# A minibinder against Sarcoptes scabiei glutathione S-transferase 1-1

The target was glutathione S-transferase 1-1 from the scabies mite: MAKPTFYYMPESPPCRTVMAVARMIGLDMEMKKLNLRNKEHLTPEFLKINPMHKVPTLVEPDGFALGESRAISTYIIQKYKPSSPLYPVDDLRRRAHIDGWLQYDCSTLGPALRAVIMDRMYGGGLNENRLNQTKETLKTLNEVLKALEGRYLLDDQITVADISMYFSCNMIEVLPDLEMSDYEHLCKWYKNMTEAMNAVDHDGLFAEAIQSAKKYIAEKL

The starting binder had 67 residues: SAKELFNTMDDDEKKMFFNIEESGYGKKLYKKLKKELPDASEEDINELYYLLIIIIAWEDSAIFFRN

The two are predicted to dock like this:
Amino acid sequence: MAKPTFYYMPESPPCRTVMAVARMIGLDMEMKKLNLRNKEHLTPEFLKINPMHKVPTLVEPDGFALGESRAISTYIIQKYKPSSPLYPVDDLRRRAHIDGWLQYDCSTLGPALRAVIMDRMYGGGLNENRLNQTKETLKTLNEVLKALEGRYLLDDQITVADISMYFSCNMIEVLPDLEMSDYEHLCKWYKNMTEAMNAVDHDGLFAEAIQSAKKYIAEKL
Amino acid sequence: SAKELFNTMDDDEKKMFFNIEESGYGKKLYKKLKKELPDASEEDINELYYLLIIIIAWEDSAIFFRN
């Protein structure tokens, strides 16, 4: 049976979100790792592969193509394992809460962390105002998580929202300007998620990606 | 050409391009190219410089900027 093709870079947190979801639902994919660091790409062949540099991208055997990690993640759950509690198709209000967290991750948490990364790499170093804004974002998230009664964002059942948020929070580990332990409840949730993701990181790829990202940021400095 | 490739970039990729170009990293890269290619014309150095910035923008976008 033909399987979907997944274009990815392991260093990219949203790619790891899709990979973790696929592993948890038992979806086998044709994995196409992109290497944009190879300086051989000033050729006509490079121009042909240019559209595929927009990882993550999922392509079905019939040619249906989909970007955006959160869209890919909910799509593969709904298509390949609709019974999964990662994204329950039959519980409208629970799904609405999951969608709310996915939107928060995309619109607020991810951008806040990436802004500090951009400043560190290319902004002339530290921008104190942006760093403080990101710290306030993390402080607010920590207070929201203080009110949680379960292990995960909604309750004791892990969902795709947890997975997406976890890989965004990996960026906290790669930045020297942020410390996870400053945020007690976020840190507790993050440890729960690290344990859950270790169960599907049997090749150590997720752990290695964090260390690789630390080196990449250091090399840009 | 670097202009043709730049025109294929989306808005987020273009923002990354300008962030890199205006940074200390981009300025160091330009100076390095002039130093390593002293016989090259300014046009040739600019073309190579912008091609490299585009490649770096795609790479960094893939790692950090994608959703």

The site included a loop region around target L36, R37 and K54, and a helical surface bearing R114, M118, Y122 and Y216. Binder helix 4 spanned the two, while helix 2 lay beside target M118 and Y122. All structures and binding effects here came from computation, with nothing measured.

## Helix 4 and the tail

Step 1 tried W58F in binder helix 4, where the tryptophan rested against target H53. With W58F applied, predicted binding was reduced. The variant could not be placed reliably on the target, so its contacts were unknown. The smaller ring may have covered too little surface.

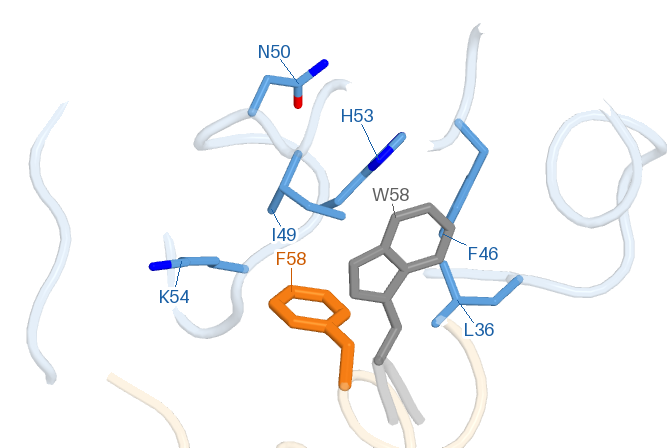
W58F, with the old side chain in gray, the new one in orange and target residues, including L36, F46 and H53, in blue. Here and below, any dashes link polar atoms that lie close in one sampled model; a bond that most other predictions lack is treated as absent in the text.

Step 2 made R66F in the binder's tail, where the arginine only grazed target P14, H53 through P56, and R114. Given R66F, the variant was expected to fall far short of the running best. No dependable pose emerged. Such light contacts hardly explained the loss, though a bulky, wholly nonpolar ring may have suited this partly polar spot poorly.

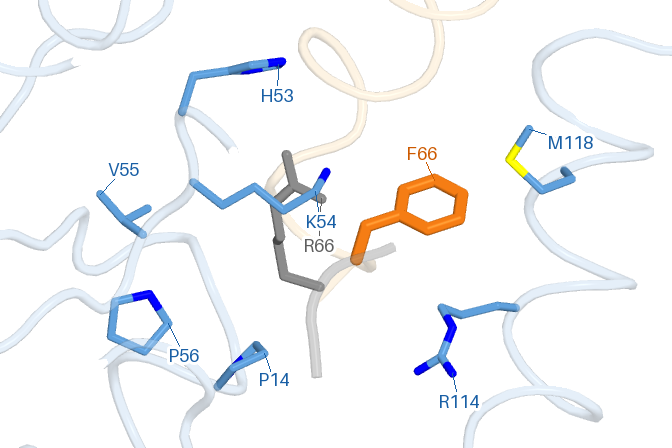
R66F with target P14, H53, K54 and V55.

## Contacts across the binder's face

Step 3 tried Y25A in binder helix 3, whose tyrosine leaned on target Y122. Swapped into the running best, Y25A impaired modelled binding. The variant's placement was uncertain, but a methyl group presumably could not replace the contact between aromatic side chains.

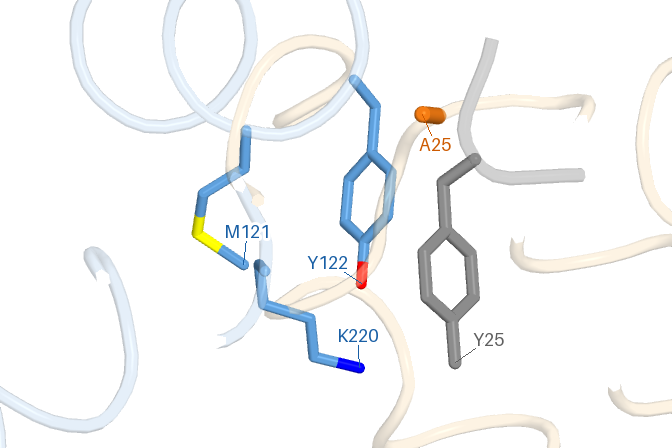
Y25A, overlaid on the earlier design's pose, with target M121, Y122 and K220.

Step 4 brought I55N to binder helix 4, where the isoleucine sat against target L42 and F46. Swapping in I55N left a weaker predicted binder, with no trustworthy pose. A polar amide was probably a poor partner for these hydrophobic neighbors.

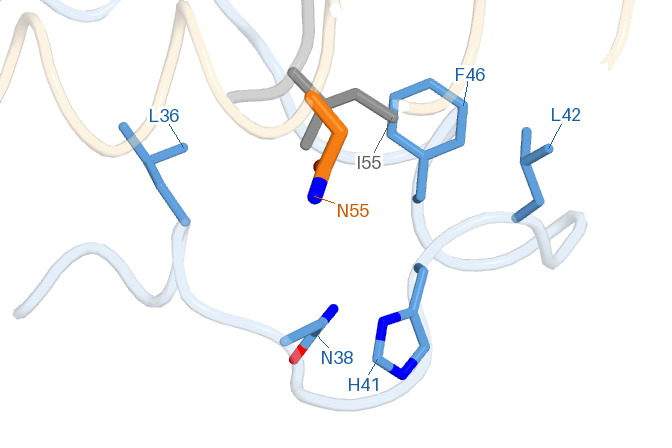
I55N with target L36, L42 and F46.

Step 5 made D10S in a binder loop, where the aspartate formed a salt bridge with target K54. On computed binding, D10S seemed to hurt badly. The complex could not be modelled with confidence. Serine, short and neutral, likely left the lysine without its charge partner.

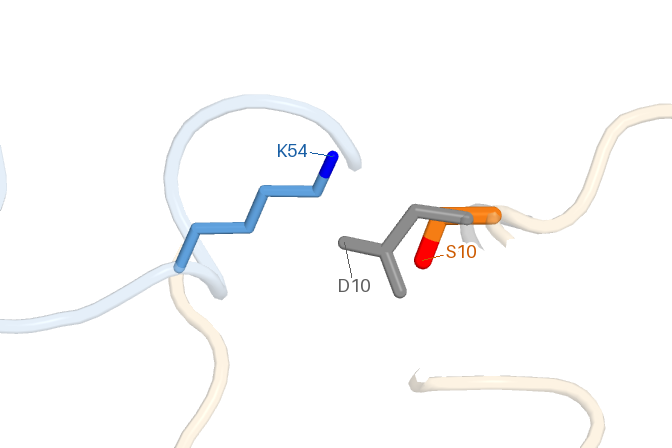
D10S, overlaid on the earlier design's pose, with target K54.

Step 6 tried I63Y in binder helix 4, where the isoleucine nestled among target M9, E11 and Y216. Per the model, I63Y probably lowered affinity sharply. No convincing arrangement was found, perhaps because the long, rigid ring overfilled the space.

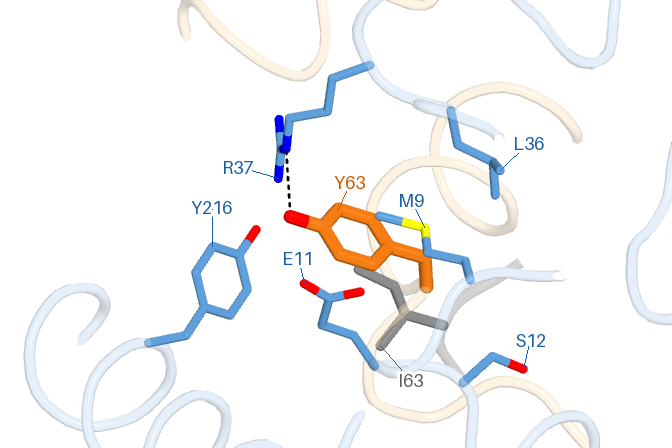
I63Y with target M9, E11 and Y216.

Step 7 made S23A in the loop after binder helix 2, where the serine touched target Y122. With S23A applied, predicted binding was greatly reduced and the pose became unreliable. The contact alone did not explain this, although the hydroxyl may have helped shape the loop.

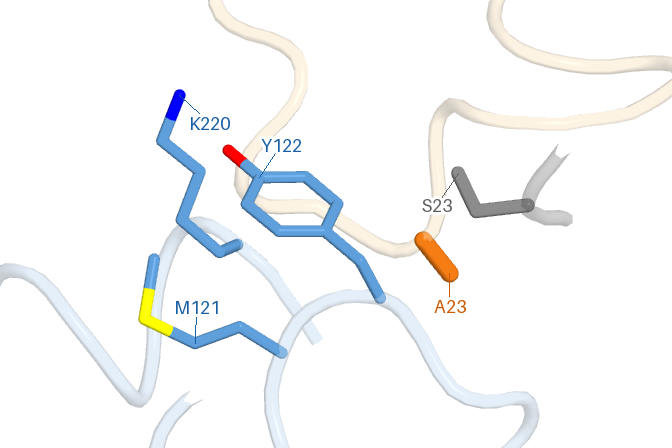
S23A, overlaid on the earlier design's pose, with target M121, Y122 and K220.

## Around target M118 and Y122

Step 8 tried M16I in binder helix 2, where the methionine lay against target M118. Given M16I, the variant was expected to surpass the running best in binding, and it was carried forward. The isoleucine met target Y122 instead. Elsewhere, binder I55 reached target R37, W58 reached target L36 and F64 reached target M171. Binder L5 left target L47, and binder E13 and E59 lost their hydrogen bonds to target H53 and Y216, respectively. Such scattered changes suggested that the stiffer, branched side chain had shifted how the whole binder sat.

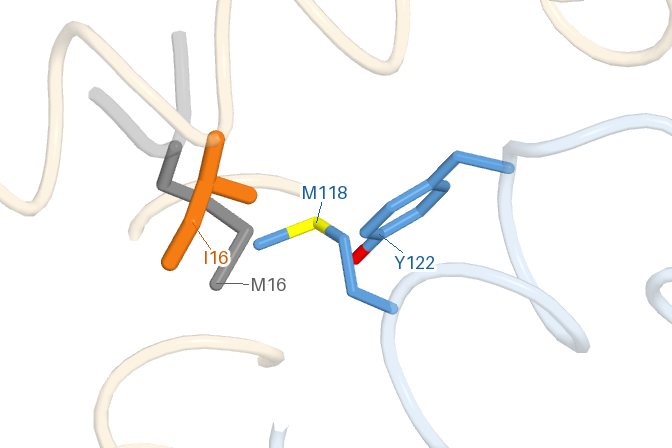
M16I with target M118 and Y122.

Step 9 made I20V one turn along, where the binder's isoleucine pressed on target Y122. Swapped into the running best, I20V severely impaired modelled binding. No pose could be trusted. Valine is just one carbon smaller, so this position may have depended on exact reach.

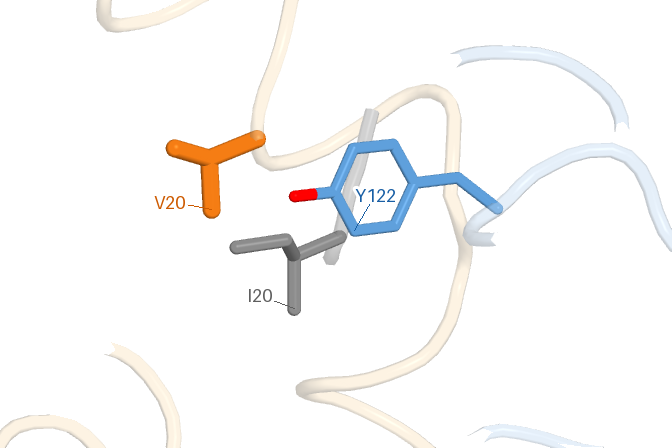
I20V, overlaid on the earlier design's pose, with target Y122.

Step 10 tried D60N in binder helix 4, where the aspartate lay against target Y122 and Y216 and hydrogen-bonded to both. Swapping in D60N left a much weaker predicted binder whose position was unresolved. Exchanging an acceptor oxygen for an amide NH2 may have upset the bonding to the tyrosines, though this replacement could not show whether charge itself mattered.

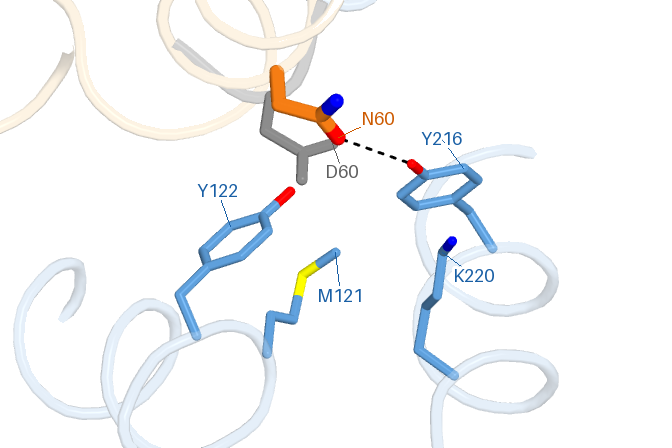
D60N with target Y122, Y216 and K220.

Step 11 brought F65E to binder helix 4, where the ring contacted target R114, I117, M118 and Y122. F65E seemed very damaging to computed binding, and gave no reliable complex. Despite the nearby arginine, a carboxylate was probably costly to bury against this largely hydrophobic surface.

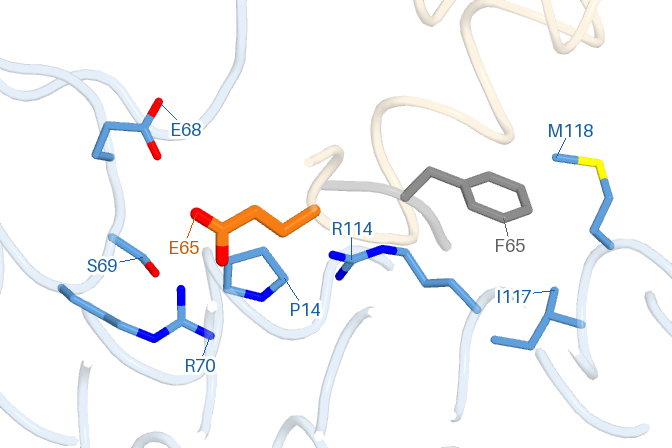
F65E, overlaid on the earlier design's pose, with target R114, I117 and M118.

Step 12 made N19M in binder helix 2, where the asparagine touched target M118 and Y122. Per the model, N19M probably boosted affinity, and it joined M16I in the running best. The methionine lay against target M118. Binder Y25 gained contact with target Y122, I63 did so with target Y216, and the backbone of binder F64 hydrogen-bonded to target R114. Binder I16 lost target Y122, while F65 lost target I117 and Y122. A flexible, nonpolar chain plausibly matched the target's methionine better than an amide had.

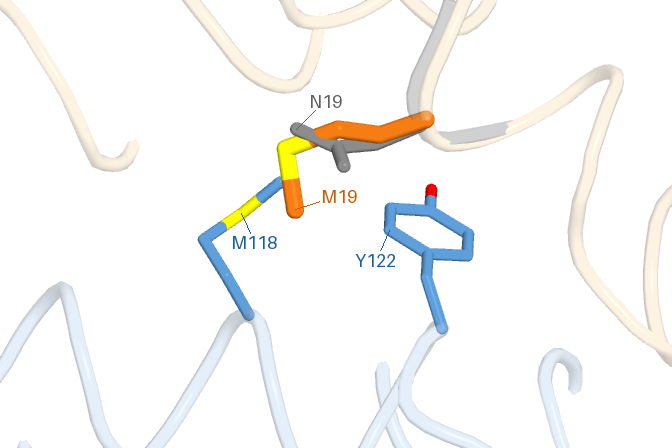
N19M with target M118 and Y122.

## From the target's loops to its helical surface

Step 13 tried W58M, with the binder's tryptophan now settled among target L36, K39, H41 and L42. With W58M applied, predicted binding was reduced. The methionine touched only target H53. Binder L5 lost target K39, although I55 gained target L42 and M19 gained target Y122. Together with W58F, this suggested that the loop region favored tryptophan's broad ring system over smaller hydrophobic groups.

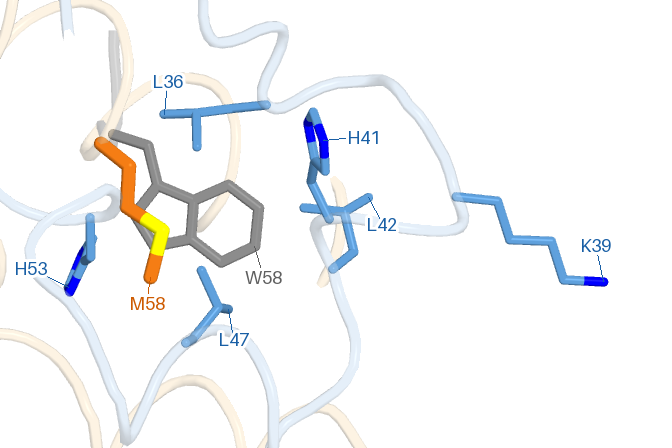
W58M with target L36, K39, H41, L42 and H53.

Step 14 made M19F, where the binder's methionine rested on target M118. Given M19F, the variant was expected to fall short of the running best. The ring touched both target M118 and Y122, and binder R66 gained target P14. However, the contacts that binder Y25, I63 and F64 had gained in step 12 disappeared. The rigid ring may have improved its own packing at the expense of the wider fit.

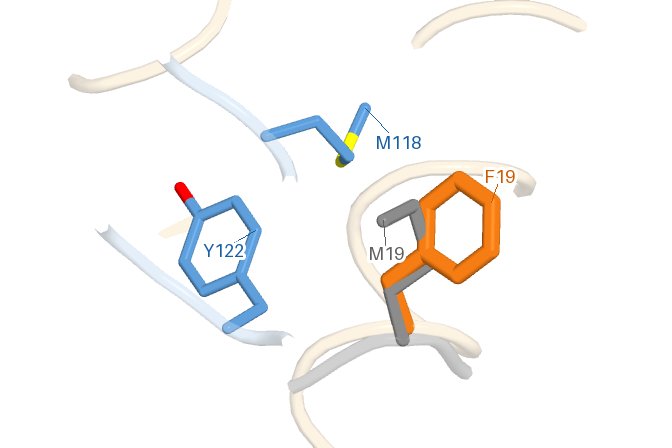
M19F with target M118 and Y122.

Step 15 tried F65W, where the binder's phenylalanine now lay against target M118. Swapped into the running best, F65W heavily impaired modelled binding. The tryptophan rested on target R114 instead. Binder E59 gained target L36, but D60 lost a salt bridge with target K220. Taken with F65E, this implied that the position was sensitive to both size and polarity.

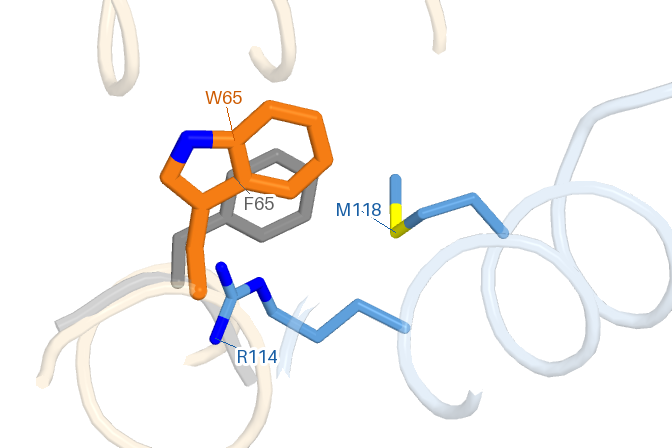
F65W with target R114 and M118.

Step 16 made R66H, where the binder's arginine now lay against target K54, bringing positive charges close together. Swapping in R66H left a stronger predicted binder, which became the running best. The histidine contacted target K54 and V55 and hydrogen-bonded to the V55 backbone. Being mostly neutral, it likely eased the repulsion. Phenylalanine had also removed the charge, in an earlier design, so histidine's smaller size and hydrogen bonding probably mattered too.

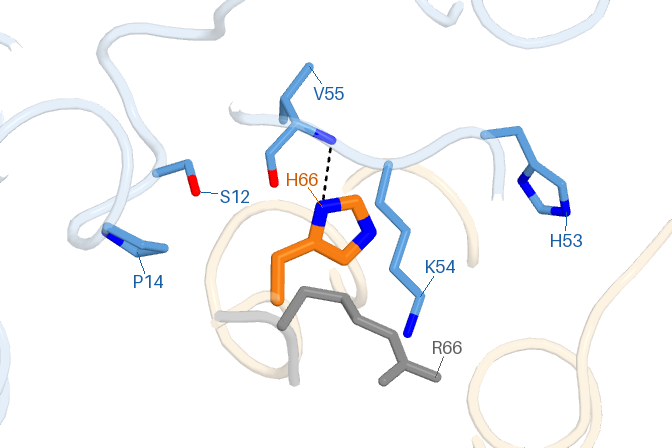
R66H with target H53, K54 and V55.

Step 17 tried I16M, restoring the binder's original residue where the isoleucine now touched target M118. I16M seemed to hurt computed binding. The methionine reached both target M118 and Y122, and binder F64 gained target M118, while I63 traded target Y216 for M9. The added contacts did not explain the decline, but the result agreed with step 8 in favoring isoleucine.

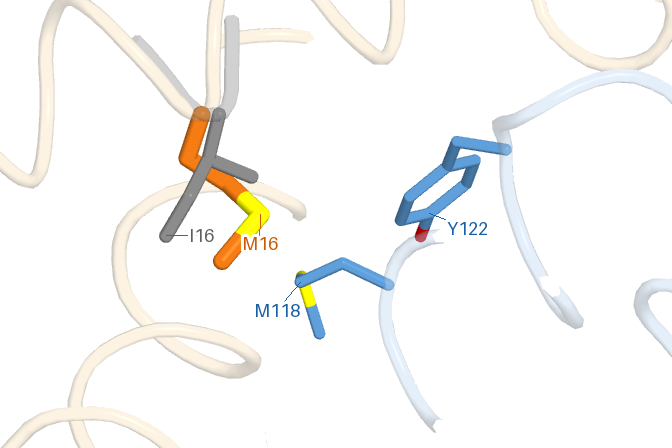
I16M with target M118 and Y122.

Step 18 made D60T, where the binder's aspartate contacted and hydrogen-bonded to target Y122 and Y216 and formed a salt bridge with target K220. Per the model, D60T probably left affinity about the same, and it was not kept. Threonine lost the salt bridge but retained the hydrogen bonds and rested against target M118 and Y122. Binder E59 and the I56 backbone gained hydrogen bonds to target Y216, while Y25 lost target Y122. Charge therefore appeared dispensable in this design, and the earlier loss with asparagine may have reflected bonding geometry.

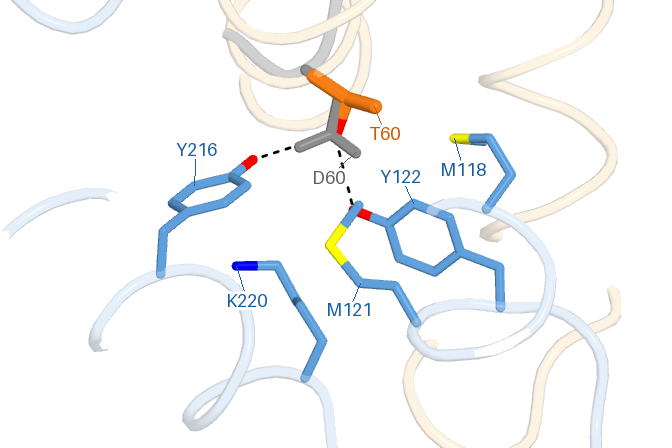
D60T with target M118, Y122, Y216 and K220.

## What the target wanted

The best design overall carried M16I, N19M and R66H: SAKELFNTMDDDEKKIFFMIEESGYGKKLYKKLKKELPDASEEDINELYYLLIIIIAWEDSAIFFHN

It was predicted to bind far better than the starting design, and its interface was modelled with confidence.

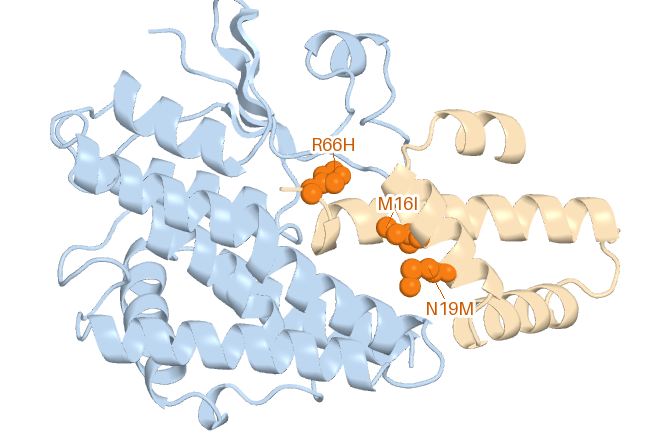
The final complex, with the target in pale blue, the binder in pale orange and the side chains that differ from the start as orange spheres.

Against target M118 and Y122, the predictions favored closely fitted hydrophobic side chains: binder I16, M19, I20, Y25 and F65, with S23 retained in the loop. Along the target's loops, they favored a large aromatic at binder position 58 and compact hydrophobic groups at 55 and 63. Binder F64 sat among target I117, M121, M171, Y216 and I217, but was never varied.

Among polar contacts, the predictions favored binder D10 opposite target K54, a small hydrogen-bonding ring at 66, and aspartate or threonine at 60 to engage target Y122 and Y216. They disfavored trimming binder positions 20, 25 or 58, placing larger rings at 19, 63 or 65, and putting asparagine at 55 or 60, glutamate at 65, or a positive charge or phenylalanine at 66.